Scientist: The site on this Pontibacter histidine kinase is a mostly helical surface where hydrophobic side chains lie among lysines and arginines. How does a 66-residue minibinder cover the greasy parts while satisfying their polar neighbours?

The target sequence is MDVSQIDLQQLRVKHIFFKTKVRALLYGGTYDEALFSDKSPVTAWLNTTGKQRYAHYPETSELASLHQGLIILAQSLYRQYCSGNIEQAHEMLKDMDQQSERFLVLLSKVEQEVLGNTIAGADAR

The starting binder is SEEIKEKIRELVRENPLEELSDLLSELPDEHYREVRRKMSPEETREEIDRVIEVIKEFLLEKVASQ

The two are predicted to dock like this:
């Protein structure tokens, strides 16, 4: 597996971990303040690896926007849960799952574009 | 504890990474419903946090092995 495939699969793992931690808030899990902020590993990846090696893929800006929205959803979901608005928190979890799917579809698009460019580059050599 | 860990290991081993977000996302809630009857609230939180860390560990291992 080349470096670009490893990079993007690492981003996918970071996203899955984030999604799992958000869902767990309704089921006894801990609110992770760093994870649910601009210090999130996904944000860190996008601000480092994403900007350094994948900036020419416009999808990386979209991924950053989607993840920021996911952070806001996680924070708002937790506030509703702590306020006793359990039904609203479950509705927000559905919104989070929907935005997570958008993130994953977009990430898969980047993976395919990067794979296509790697193959084309290898052929030109 | 070991039962849920082995379930996670099998799911991660047997499924492509692209499918694992959905397959793994419900495990904490399913596990919570099972253990909350047997444990204190603090013990339940620790167990759910452990399950999530196990998920992370096996996902990272899968990527490293590819």
């Amino acid at each position: 597996m080349d470096v670009s495939q490893i990079d993007l699969q690492q981003l996918r793992v970071k996203h899955i971990f984030f999604k799992t931690k958000v869902r767990a808030l309704l089921y006894g899990g801990t609110y992770d303040e760093a994870l649910f902020s601009d210090k999130s590993p996904v944000t860190a990846w996008l601000n480092t690896t994403g900007k350094q090696r994948y900036a020419h893929y416009p999808e990386t800006s979209e991924l950053a926007s989607l993840h920021q929205g996911l952070i806001i959803l996680a924070q708002s979901l937790y506030r509703q849960y702590c306020s006793g608005n359990i039904e609203q928190a479950h509705e927000m979890l559905k919104d989070m799952d929907q935005q997570s799917e958008r993130f994953l579809v977009l990430l898969s698009k980047v993976e395919q574009e990067v794979l296509g460019n790697t193959i084309a580059g290898a052929d030109a050599r | 504890s070991e039962e849920i860990k082995e379930k996670i290991r099998e799911l991660v081993r047997e499924n492509p990474l692209e499918e694992l977000s959905d397959l793994l996302s419900e495990l904490p809630d399913e596990h919570y419903r099972e253990v909350r009857r047997k444990m204190s609230p603090e013990e339940t939180r620790e167990e759910i946090d452990r399950v999530i860390e196990v998920i992370k560990e096996f996902l990272l291992e899968k990527v490293a092995s590819q």

Colleague: It begins with its second and third helices against the target's V13, I16, F17 and T20, and with acidic side chains paired to the target's K19 and K21. All structures and binding effects here are model predictions, so experiments could show otherwise.

Scientist: Each mutant is compared with the parent, the best design so far. Is the binder replacement Q66->K enhancing, neutral or detrimental?

Colleague: Neutral, as predicted, so the parent stays. The terminal glutamine rests on the target's M1, while lysine finds no steady partner. That contact seems to count for little.

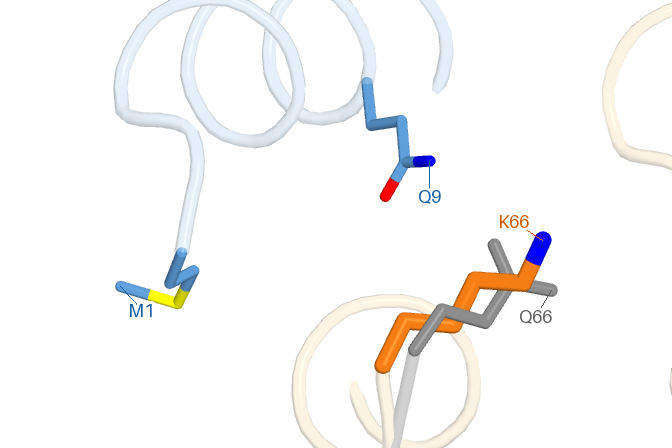
Q66->K near the target's M1 and Q9, with the old side chain gray, the new one orange and target residues blue. Here and below, any dashes link polar atoms that lie close in one sampled model; some don't hold up in repeat predictions, and the text doesn't count them.

Scientist: Is the binder improved by R33->Q?

Colleague: It appears not; predicted binding is far worse, and the mutant cannot be placed reliably on the target. R33, in helix 2, has no steady target contact in this parent, so the contacts leave the loss unexplained.

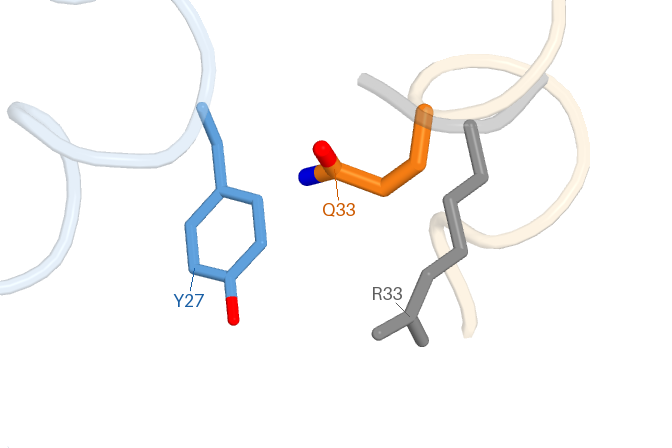
R33->Q near the target's Y27, with the mutant laid onto the parent's pose.

Scientist: Does the mutant with P28->W and L60->Y bind more tightly than the parent?

Colleague: Yes, it is predicted to, and it becomes the parent. In helix 2, proline touches the target's T20, whereas tryptophan spreads over R23, A24 and Y27. In helix 3, tyrosine keeps leucine's contact with target V13. The binder's D29 also gains a salt bridge to R23 and a hydrogen bond to Y27. Broader coverage may help, but neither replacement can take the credit alone.

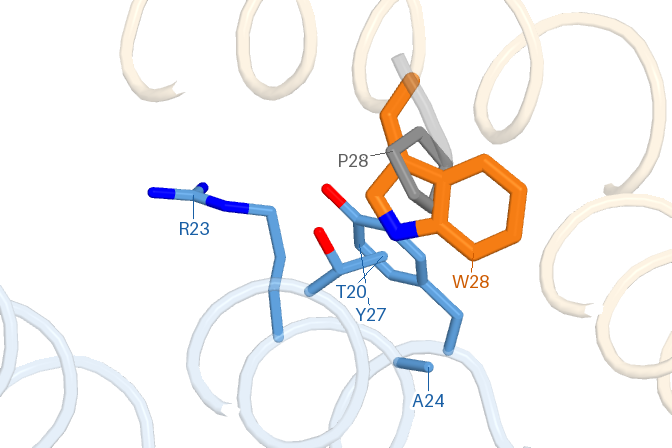
P28->W beside the target's T20, R23, A24 and Y27.

Scientist: Briefly, what is the expected effect of I48->L?

Colleague: It is expected to diminish binding. Isoleucine, in helix 3, lies against the target's Y27 and G29, but leucine reaches only Y27. The binder's I52 and I55 also lose contacts with target A24 and T20. Branching close to the backbone may fit this spot better.

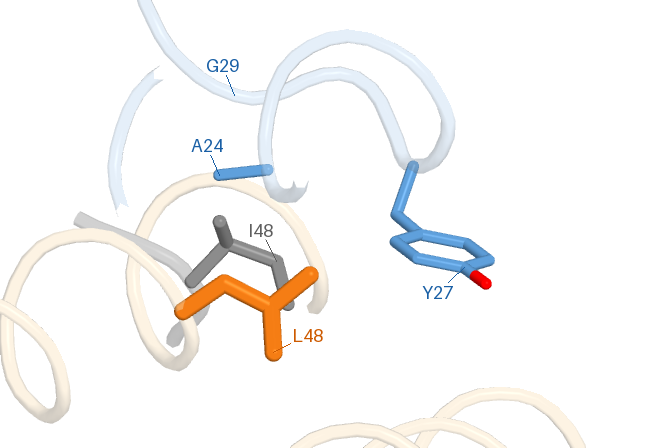
I48->L beside the target's A24, Y27 and G29.

Scientist: How would you classify W28->L with K56->L?

Colleague: Strongly enhancing in the prediction, and both carry forward. L28 covers the same target residues as tryptophan, and L56 takes over lysine's contact with target F17. The binder's Y60 gains a hydrogen bond to target K14. Leucine plausibly suits an aromatic ring flanked by positive charges better than lysine does, though the two replacements cannot be separated.

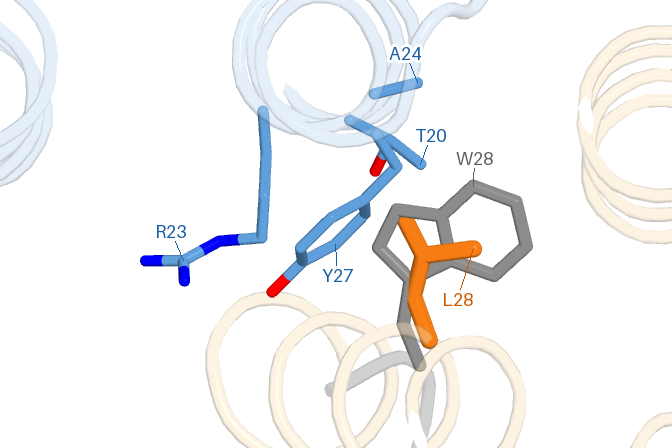
W28->L beside the target's T20, R23, A24 and Y27.

Scientist: Do L17->K and D49->W improve the binder?

Colleague: It appears not; modelled binding worsens sharply. Lysine, in helix 2, keeps leucine's contacts with target Q9 and R12 but abandons the hydrophobic V13 and I16. Tryptophan, in helix 3, leans on target K21 and gives up aspartate's hydrogen bonds to the backbone and side chain of T30. Either loss could be responsible.

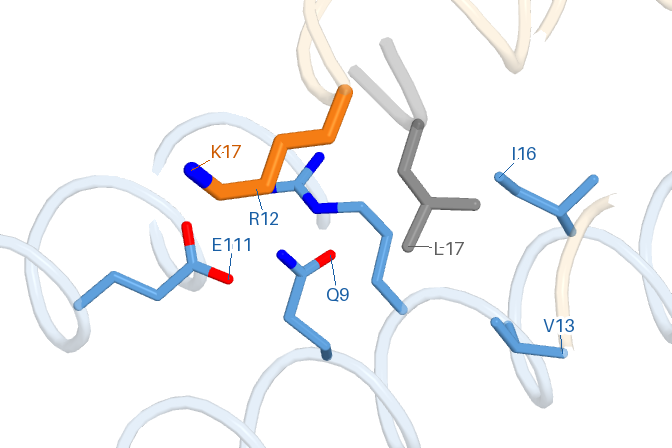
L17->K near the target's Q9, R12, V13, I16 and E111.

Scientist: Is binding tighter with L24->Y and L59->I?

Colleague: No; it is predicted to be much weaker, with no trustworthy placement on the target. In the parent, L24 only grazes target I16, while L59 sits on V13 and I16. A bulky ring or altered branching might disturb the packing of the binder's helices, but that is conjecture.

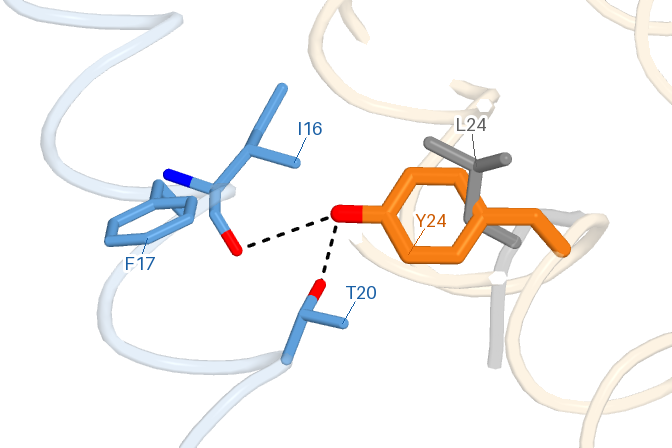
L24->Y near the target's I16, F17 and T20.

Scientist: What should I expect from L28->M with D49->H?

Colleague: A large drop in predicted binding. Methionine keeps target A24 and Y27 and trades R23 for T20, while histidine makes no lasting contact. The hydrogen bonds to target T30 disappear again, which makes position 49 the likelier cause.

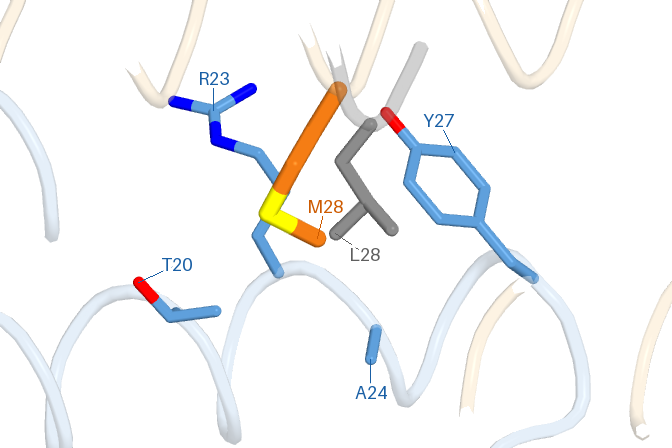
L28->M beside the target's T20, R23, A24 and Y27.

Scientist: Is L56->Y enhancing, neutral or detrimental?

Colleague: Neutral, by the prediction, so leucine stays. Tyrosine keeps target F17 and adds V13, while the binder's L17 slips off target I16. The position seems to accept either an aliphatic or an aromatic side chain.

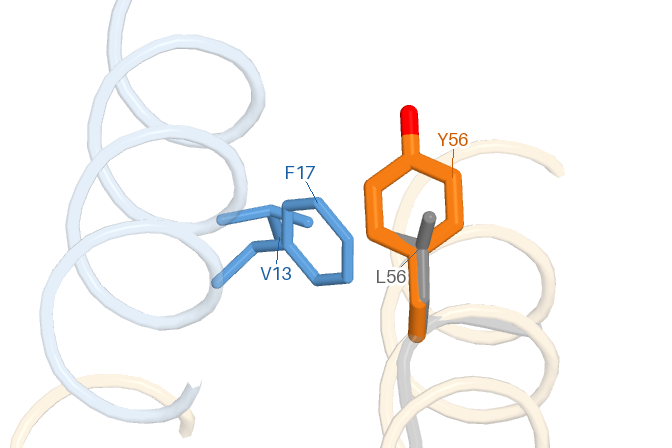
L56->Y beside the target's V13 and F17.

Scientist: Is the binder improved by E18->D and D49->N?

Colleague: It appears not; predicted binding hardly changes. Shortening E18, in helix 2, eases its close approach to the like-charged target E111 and leaves it brushing R12. Asparagine preserves the hydrogen bonds to target T30 and touches G29. This suggests that hydrogen bonding matters more than charge at position 49.

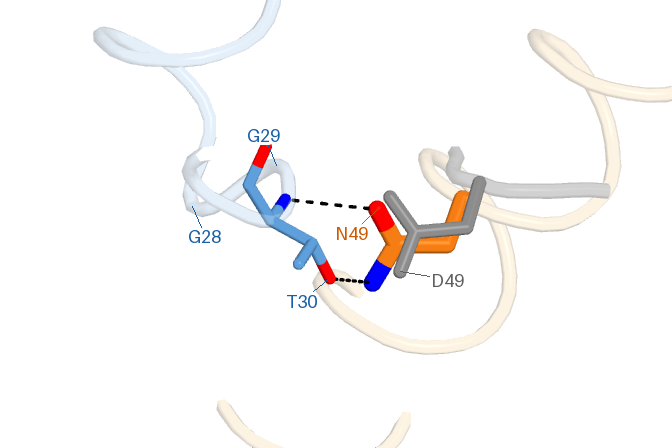
D49->N beside the target's G28, G29 and T30.

Scientist: Does the mutant with L28->M and I48->V bind more tightly?

Colleague: No, computed binding is essentially unchanged. Methionine leaves the target's R23, A24 and Y27 for T20, and valine, branched like isoleucine, maintains a contact with A24. The binder's R33 and R36 settle against target Y27. Since methionine is tolerated here, suspicion for the earlier drop falls further on D49->H.

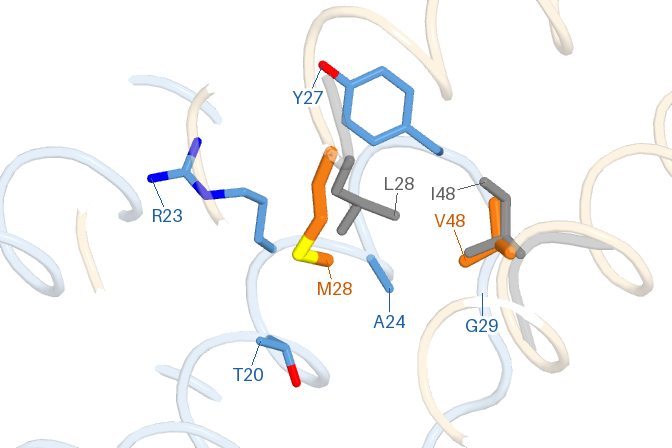
L28->M and I48->V near the target's T20, R23, A24, Y27 and G29.

Scientist: In short, what do S25->P and Y32->E do?

Colleague: They are expected to diminish binding greatly. Proline touches target K19 and R23 but loses serine's hydrogen bond to R23, and it may strain helix 2. Glutamate still meets target Y27, but offers a charge in place of an aromatic ring. Either could be costly.

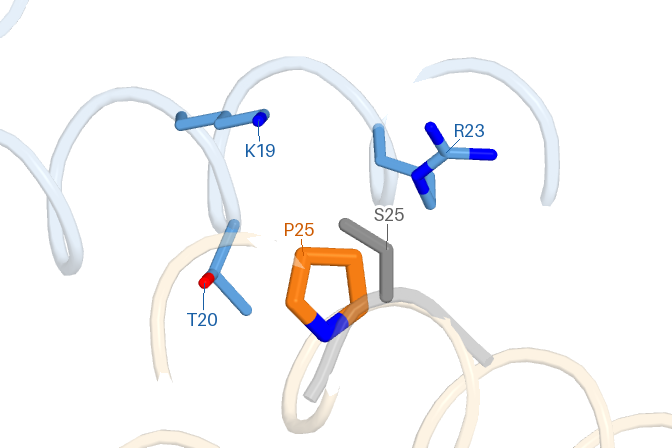
S25->P beside the target's K19, T20 and R23.

Scientist: How would you classify I52->N?

Colleague: Enhancing, in the prediction, and it gives the new parent. Asparagine, in helix 3, keeps the target's F17 and K21 but lets go of A24. The binder's Y32 takes up A24, R33 meets Y27, and L28 moves from R23, A24 and Y27 to T20. No new hydrogen bond accounts for the gain; perhaps the polar side chain suits K21, or lets the helices settle differently.

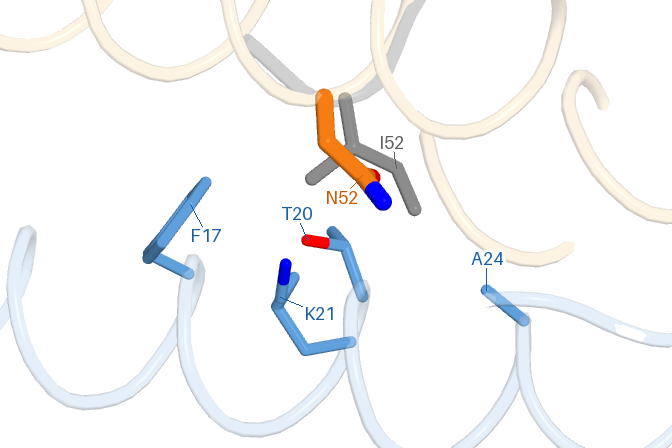
I52->N beside the target's F17, T20, K21 and A24.

Scientist: Do S25->A and P41->R improve the binder?

Colleague: It appears not; predicted binding holds steady. Alanine still lies against target R23 without serine's hydrogen bond, so that bond looks dispensable and is unlikely to explain the earlier loss with proline. Position 41, in helix 3, has no steady target contact with either residue.

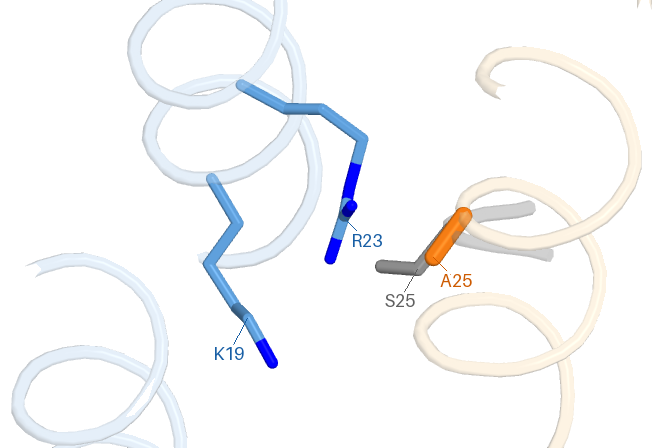
S25->A beside the target's K19 and R23.

Scientist: Is binding tighter with S21->A and V63->A?

Colleague: No, it is modelled as about the same. A21, in helix 2, loses serine's hydrogen bond to target K19 and only skims I16, K19 and L104. A63, late in helix 3, still reaches target Q9 as valine does. Neither position seems demanding.

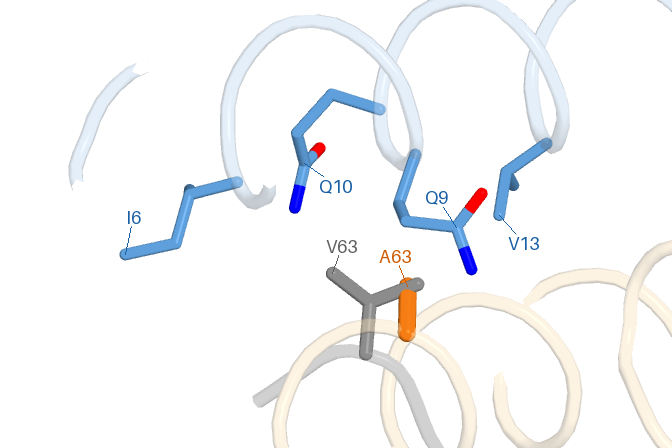
V63->A near the target's I6, Q9, Q10 and V13.

Scientist: What is the expected effect of D49->V with L59->P?

Colleague: Binding is expected to fall steeply. Valine cannot keep aspartate's hydrogen bond to target T30. Proline holds V13 but loses I16, and probably distorts helix 3. The binder's L17 and Y60 also come off I16 and V13, respectively, so the damage may come from either replacement.

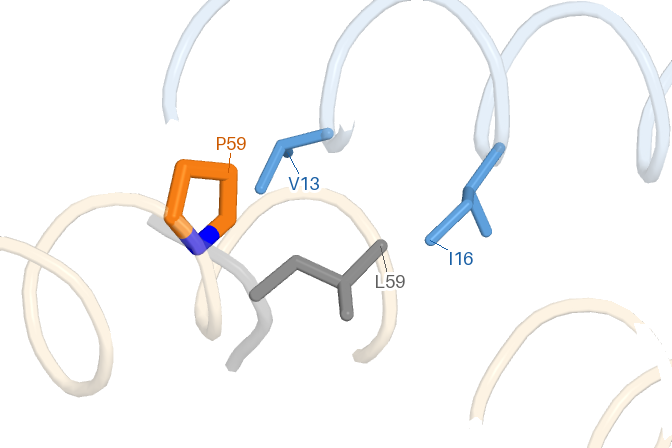
L59->P beside the target's V13 and I16.

Scientist: Are R45->N and I48->V together enhancing, neutral or detrimental?

Colleague: Neutral, as computed. Arginine, in helix 3, merely brushes the target's G28 to T30 loop, whereas asparagine hydrogen-bonds to T30 and the G28 backbone. Valine keeps G29 and exchanges Y27 for A24. New hydrogen bonds need not pay, perhaps because they replace bonds to water.

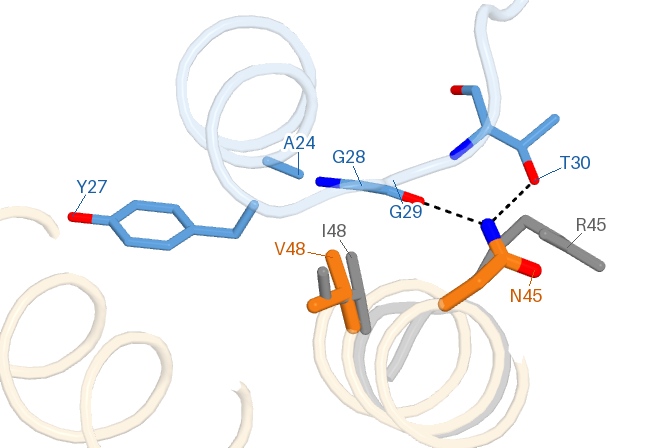
I48->V and R45->N near the target's A24, Y27, G28, G29 and T30.

Scientist: Is the binder improved by R36->Q and I55->V?

Colleague: It appears not; the prediction barely moves. Glutamine, in helix 2, stays against target Y27 and shifts arginine's hydrogen bond from the backbone of L26 to that of Y27. Valine, in helix 3, has only a faint hold on T20, where isoleucine sits firmly. The pair seems tolerated.

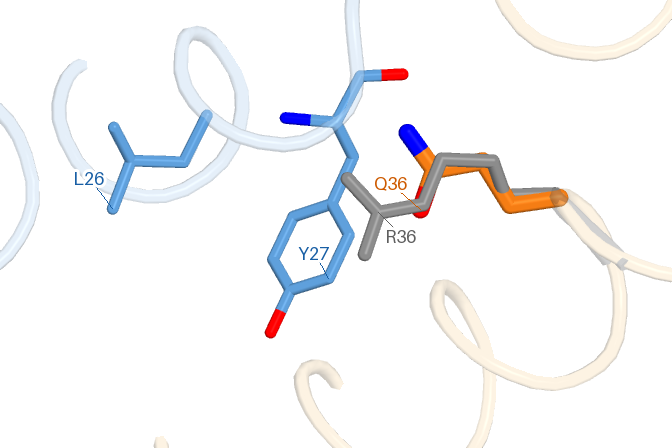
R36->Q beside the target's L26 and Y27.

Scientist: Which design comes out best overall?

Colleague: The parent carrying P28->L, I52->N, K56->L and L60->Y. It is predicted to bind far better than the start, with a confidently modelled interface.

Its sequence is SEEIKEKIRELVRENPLEELSDLLSELLDEHYREVRRKMSPEETREEIDRVNEVILEFLYEKVASQ

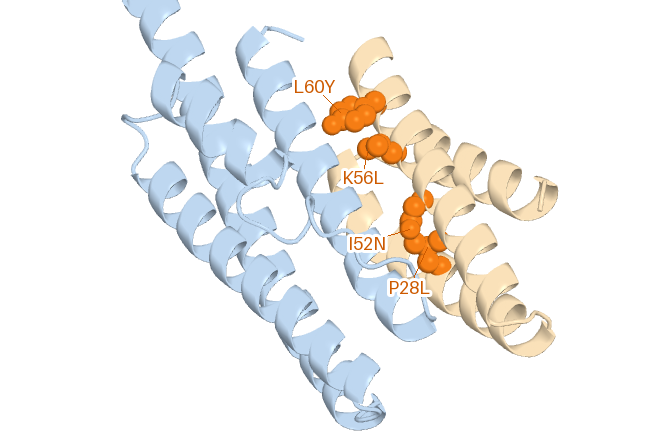
The final complex, with the target pale blue, the binder pale orange and side chains that differ from the start as orange spheres.

Scientist: What does this target want from a binder?

Colleague: The predictions favor hydrophobic cover for the target's V13, I16 and F17: leucines at binder positions 17 and 59, leucine or tyrosine at 56, and tyrosine at 60, which also reaches target K14. Around the target's T20 to Y27, the favored design offers L28, Y32 and R33, with D29 pairing with target R23.

Toward the target's loop, the predictions favor isoleucine or valine at binder position 48 and aspartate or asparagine at 49 to hydrogen-bond with target T30. Nearby, asparagine beats isoleucine at 52. Binder positions 21, 25 and 63 appear to accept alanine, and 66 accepts lysine.

They argue against glutamine at 33 and leucine at 48. Less certainly, because these changes come in pairs, they disfavor losing the hydrogen bonds at 49, placing charge at 17 or 32, combining tyrosine at 24 with isoleucine at 59, and putting proline at 25 or 59 within the binding helices.